# Side-chain replacements in a minibinder against a Devosia DUF6950 protein

The surface covered by the binder consisted of a helical stretch bearing aromatic and charged side chains, the loop following it, and a neighboring patch of strand and loop. The target was a DUF6950 domain-containing protein from Devosia, and the starting design was a 94-residue minibinder that engaged it mainly through helices 1 and 3.

Target sequence: MPWPPAIPARVPGWERAFVAVMTEQLALPFGWSPDAHCLGTPALLCVGMTGVDPMHGFKRHSTEAAAWKQLFKLGFSDVEGALQAVFPEISPLLARRGDCGILDQEVEGRPSIATFVIMGSQAVGRSPRGPVYVPVGALRRCFAIGAP

Starting design: MSEEKKRAQAKKVVFGLARSLKELLGKAGLGIPEFTEFMEVVVDTIEELKGDLDKAEERLIEDLRKFLRKKGLSEEAIEKEVEVARRIFEEARQ

A model of the two together, with the target as the first chain:
Amino acid sequence: MPWPPAIPARVPGWERAFVAVMTEQLALPFGWSPDAHCLGTPALLCVGMTGVDPMHGFKRHSTEAAAWKQLFKLGFSDVEGALQAVFPEISPLLARRGDCGILDQEVEGRPSIATFVIMGSQAVGRSPRGPVYVPVGALRRCFAIGAP
Amino acid sequence: MSEEKKRAQAKKVVFGLARSLKELLGKAGLGIPEFTEFMEVVVDTIEELKGDLDKAEERLIEDLRKFLRKKGLSEEAIEKEVEVARRIFEEARQ
């Protein structure tokens, strides 16, 4: 099966899956704790909202380091490249609840690319101190999860 | 040093090296297999050393020289990339 797979439109009732995924993901501890994929929460949302796993055929990871190696095996030097390869880029003005985006965050005084999930007028990302909310307009790039 | 800070520093090193190496290998006409080969060494080394960047730097700099030499890069290109790698480690500690 070629990678990345074509991502279909969201299924009816995708909103319930969105809430379930986000509730679970925001409850997880920050850090080296197990993550599902190198694409993180966007991949889980894609499964829940469309039925398609964009990382189908890739082992789920028990560590962040394993997820980094998966990203590198696909030829990406960061999560931004991987998101761009899998999901169509859209204007932040068109991004909707359930879409995702990226923003450069400062972690321990150093810039880092962080993934945010669009909840509505705000997007949420994870941080050592818990969820961080930003306006969608603050995101540098946005990506659609599910075909229009 | 907190575990969160060690993880942040390690991540900065890993992705800094990834960006630099990808650019260098691309200019040399090399691609995903070569990039993946070395980046797995990077991640495995940092994980083995539990984020000890001092030990990781000395080990990875030597590994980087050997790797690039094996791939046929000139000594000048190798030392230029080593200088970049050392700067990445230095900046991650700040």

All structures were computed, and the effect of each replacement was judged from a prediction of the interface, without any measurement. Each step altered the template, meaning the best design so far, and was compared with it.

## Step 1: E4L, F35Y, T36S

This combination scored above the starting design and became the template. In helix 1, E4L removed a negative charge near the target's E108. In helix 3, Y35 retained the phenylalanine's contacts with target F72, G75 and F76 and added a hydrogen bond to the F76 backbone, while S36 gave up one to the F72 backbone. Charge relief and the tyrosine's bond were both plausible contributors.

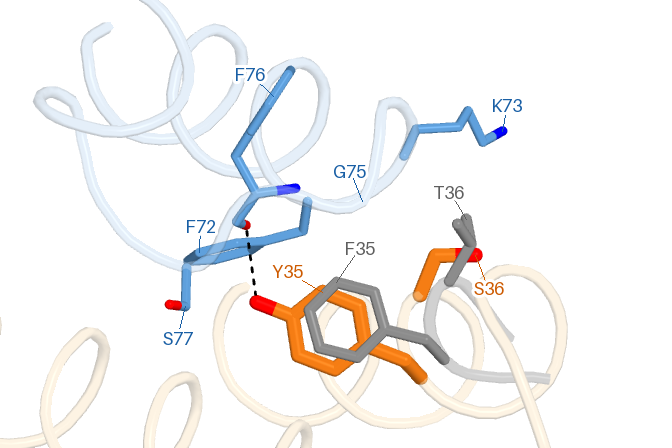
F35Y and T36S near target F72, K73, G75, F76 and S77, with old side chains gray, new ones orange and target residues blue. In every panel, a dashed line is a polar contact in that particular model; the text follows the consensus of the predictions, so the two can differ.

## Step 2: K12A

K12A produced a large predicted gain and was carried forward. Both lysine and alanine lay against the target's R110, but with alanine, the binder's Q9 also reached R110 and its A8 met target V107 and E108. Removing a long, positive side chain beside an arginine probably let helix 1 settle closer.

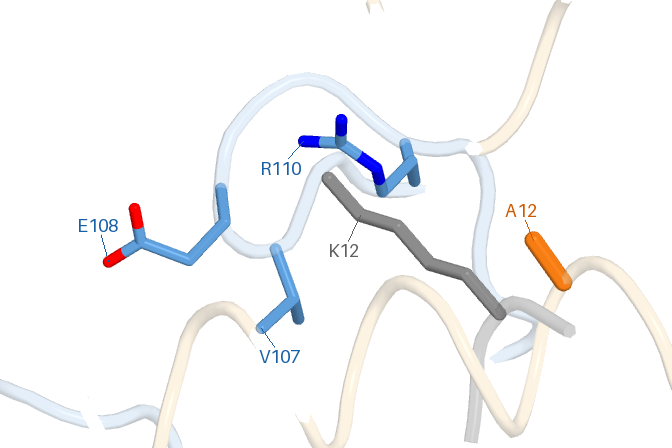
K12A with target V107, E108 and R110.

## Step 3: A8S, K22A, E40D

The calculation disfavored this set, and it was dropped. S8 gained a hydrogen bond to the target's V107 backbone, but A22 lost one to the G75 backbone, and the shorter D40 hardly reached target K69. Binder Q9 and A12 also left R110, so the new bond came with losses along both helices.

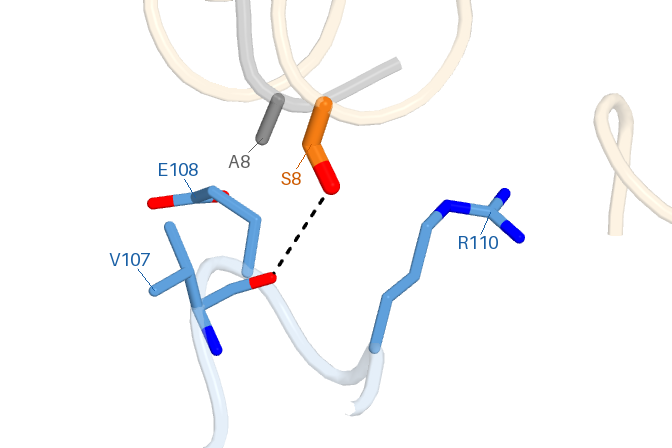
A8S beside target V107, E108 and R110.

## Step 4: R7I, Y35H, Q94L

These replacements ranked far lower than the template. I7 could not keep the arginine's salt bridge to target E64, although binder K11 formed one instead. The smaller, more polar H35 only grazed target F72 and S77, giving up the tyrosine's packing and hydrogen bond. L94 preserved a backbone bond to R110, which pointed to positions 7 and 35 as likelier causes.

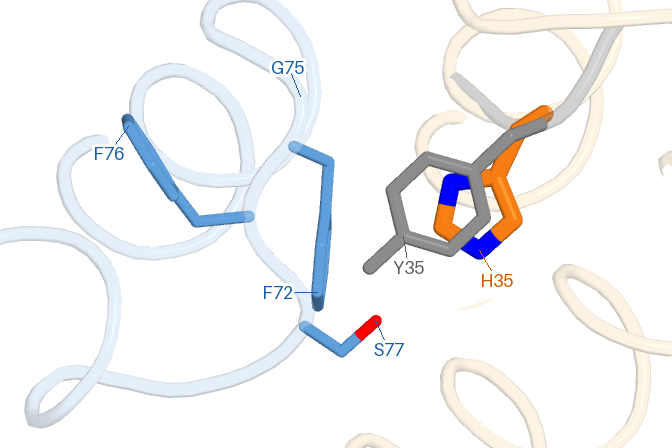
Y35H with target F72, G75, F76 and S77.

## Step 5: L4E

Restoring glutamate through L4E was computed to be unfavorable. Leucine had rested against target F30, E108 and P128, whereas glutamate retained only E108, a residue of like charge. This isolated reversal supported a nonpolar side chain here and suggested that E4L had contributed in step 1.

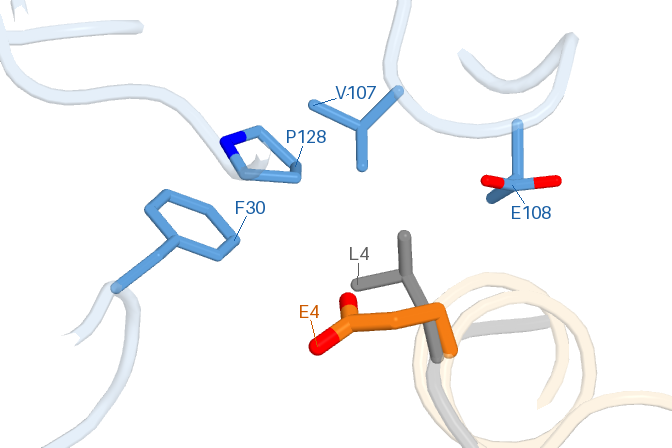
L4E among target F30, V107, E108 and P128.

## Step 6: K71M

K71M left the ranking essentially unchanged and was not retained. This helix 4 position made no lasting contact with the target as either residue. A salt bridge appeared between binder K11 and target E64 without evident benefit.

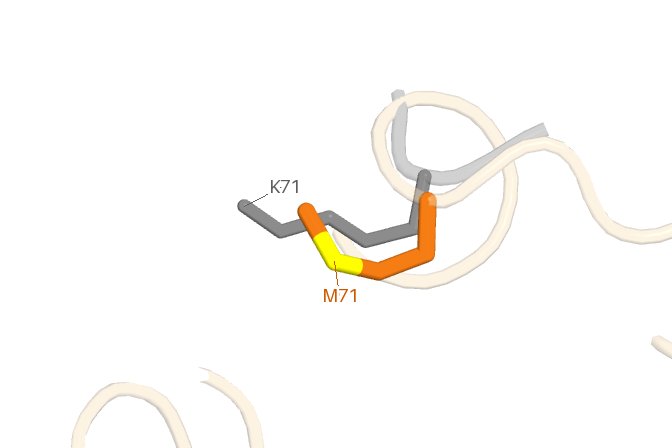
K71M, with no target residue near enough to be drawn.

## Step 7: A10L, R19S, A92R

A predicted loss followed these replacements. Position 10 stayed clear of the target, position 19 still only brushed target S77, and R92 kept the backbone hydrogen bond to R110. Binder Q9 and A12, however, lost touch with R110. A new positive charge near that arginine may have disturbed it, although A92R was not tested alone.

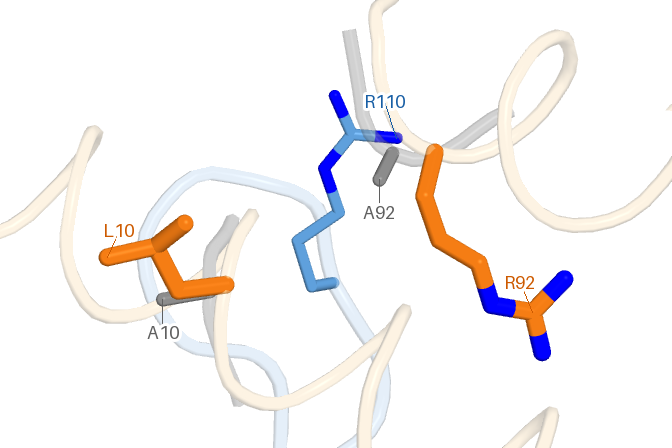
A92R and A10L, shown with target R110.

## Step 8: K11E

K11E scored level with the template, which was kept. Like lysine, glutamate lay along the target's W68. It brought a like charge near target E64 but also formed a hydrogen bond to S112, and these effects may have offset each other.

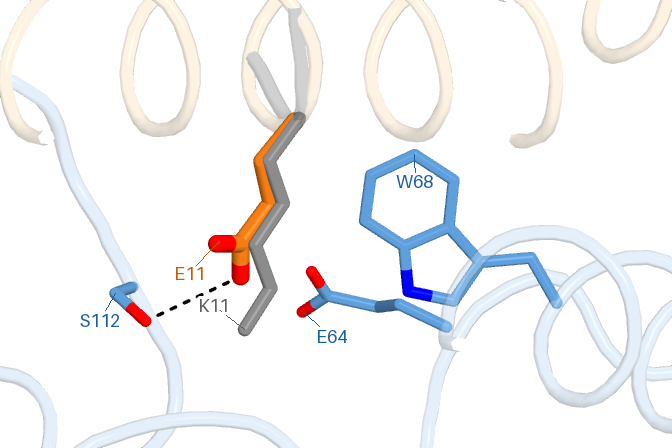
K11E with target E64, W68 and S112.

## Step 9: R19N, I32S, E40I

The calculation favored this variant, making it the new template. N19 formed a hydrogen bond to target S77, which arginine had scarcely touched. I40 contacted both K69 and K73 of the target, presumably along their hydrocarbon stems, where glutamate had reached only K69. S32 relinquished the isoleucine's contacts with target L74 and G75, while binder L30 met G75 and binder K22 shifted from G75 to S77. The gain could not be assigned to one replacement.

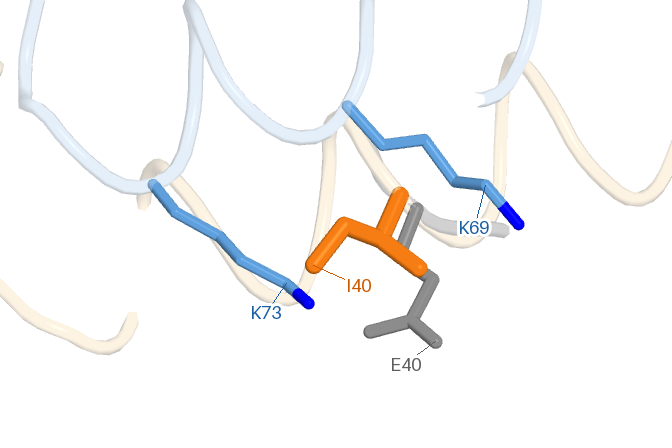
E40I beside target K69 and K73.

## Step 10: K11V

No clear change in rank came from K11V, and it was not adopted. Valine maintained contact with target W68 but forfeited the salt bridge to E64 present in this template. That ion pair therefore appeared dispensable.

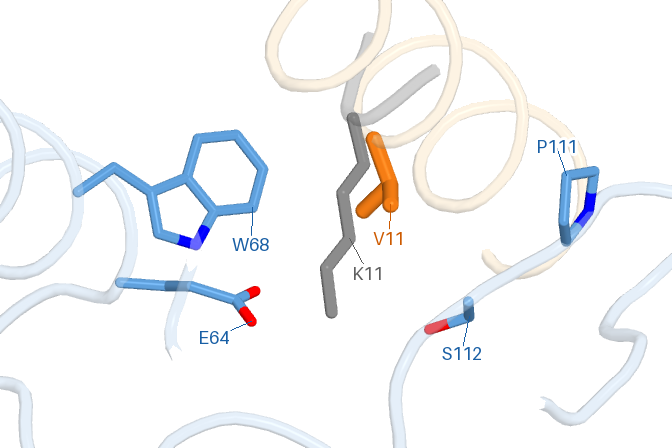
K11V with target E64, W68, P111 and S112.

## Step 11: Y35F, I40L, V43E

This set scored far below the template, and the complex could not be modelled reliably. In the template, binder V43 sat among target A65, W68, K69 and F72, where glutamate would put a charge against aromatic rings. V43E was thus the main suspect, particularly as the starting design had accommodated F35, but the individual effects remained unresolved.

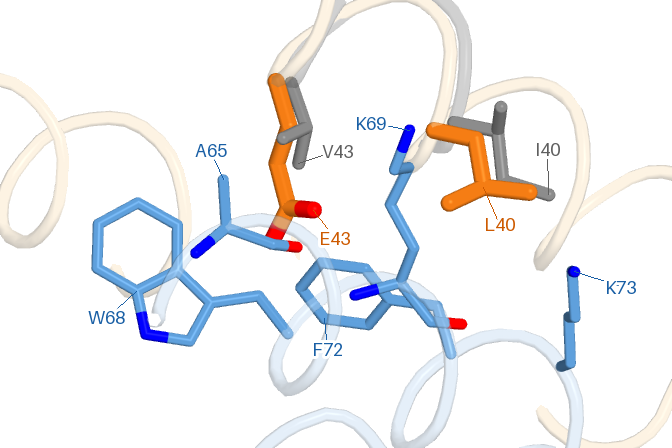
V43E and I40L overlaid on the earlier design's pose, with target A65, W68, K69, F72 and K73.

## Step 12: L4H, N19A, R93E

The resulting design ranked lower and was set aside. H4 kept the leucine's contacts with target F30 and E108 but lost V107 and P128, consistent with a preference for a nonpolar residue. A19 could not hydrogen-bond to target S77, and position 93 remained marginal to R110 despite its reversed charge.

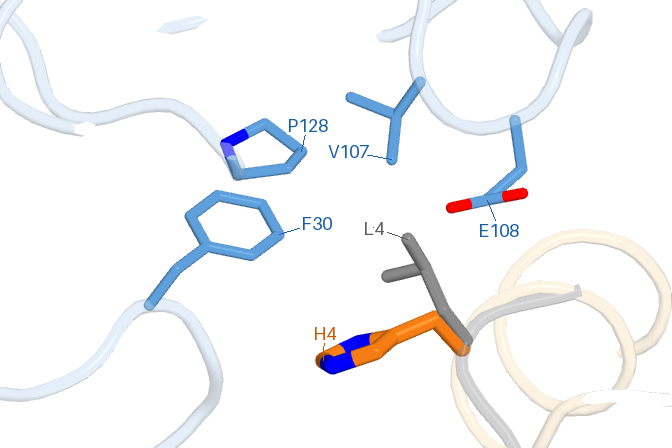
L4H among target F30, V107, E108 and P128.

## Step 13: S36F, D44A, R93Q

Together these gave a large predicted loss, with no dependable placement of the binder. S36 had lain at the edge of target F72 and K73, where a phenyl ring may not fit, and D44A removed the acid that paired with target K69. Either could have disrupted helix 3 at the interface; binder R93 had contributed little contact.

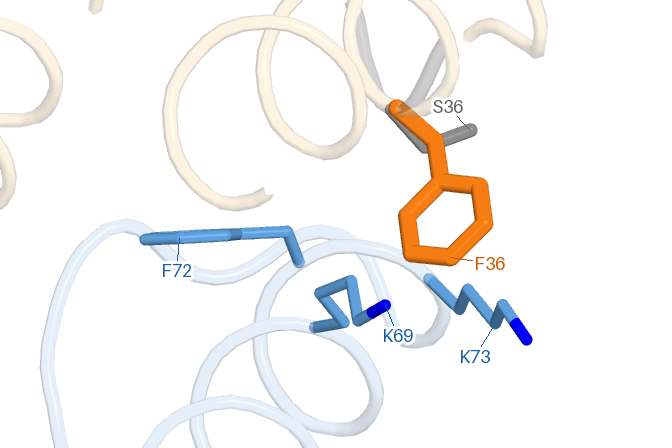
S36F superimposed on the earlier design's pose, with target K69, F72 and K73.

## Step 14: A8L, F15W, E47I

This combination was computed to be strongly unfavorable. Binder F15 had nestled among target W68, L71, F72, S77 and D78, whereas the bulkier tryptophan only skimmed W68 and S77, suggesting a poor fit. L8 and I47 kept their positions' target partners, but binder L4, K5 and Q9 each lost a contact, so added bulk at position 8 may also have displaced helix 1.

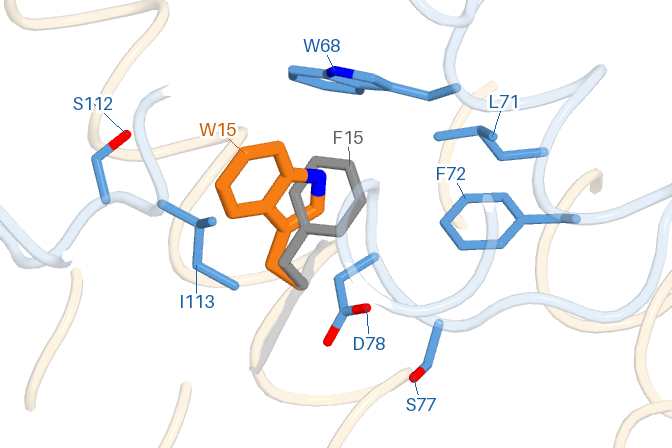
F15W with target W68, L71, F72, S77, D78, S112 and I113.

## Step 15: N19R

Reverting this position with N19R was computed to be about neutral, and the template stood. Arginine lost the hydrogen bond to target S77 and made only glancing contacts with S77, D78 and I113. That bond was therefore unlikely to explain the gain in step 9 by itself.

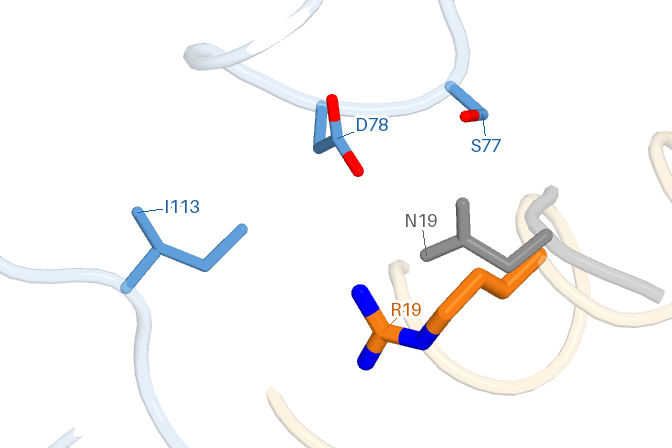
N19R near target S77, D78 and I113.

## Step 16: K11L

K11L scored below the template. Leucine stayed against target W68 but lost the E64 salt bridge, as valine had done without penalty. Contacts from binder Q9 to target R110 and from binder E47 to target A65 also disappeared. Leucine's shape may have shifted the binder, although the contacts did not establish why it differed from valine.

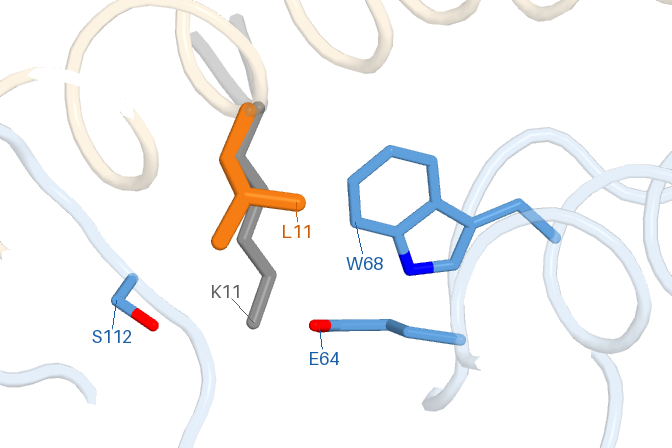
K11L with target E64, W68 and S112.

## Final design

The step 9 template was the best overall, ranking far higher than the start with a confidently predicted interface. It carried E4L, K12A, R19N, I32S, F35Y, T36S and E40I.

Final sequence: MSELKKRAQAKAVVFGLANSLKELLGKAGLGSPEYSEFMIVVVDTIEELKGDLDKAEERLIEDLRKFLRKKGLSEEAIEKEVEVARRIFEEARQ

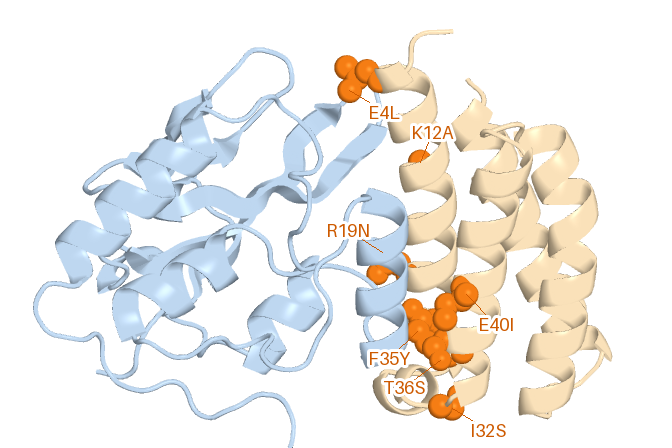
The final complex, with the target pale blue, the binder pale orange and side chains differing from the start as orange spheres.

## What the predictions favor for this target

The modelled interface centered on target W68 and F72, covered by nonpolar binder residues V14, F15, A18, M39 and V43, with Y35 reaching the adjoining loop. At the second patch, single replacements supported leucine at binder position 4, near target F30 and P128, and alanine at position 12, against target R110. Evidence from combined replacements was less direct but favored small residues at binder positions 8 and 36, isoleucine at 40, and D44 opposite target K69.

Binder position 19 accepted asparagine or arginine, and position 11 accepted lysine, glutamate or valine, though leucine ranked lower. The predictions argued against glutamate at binder position 4 and lysine at 12, both facing like charges. More tentatively, they disfavored histidine at 35, a charge at 43, and larger side chains at 8, 15 and 36.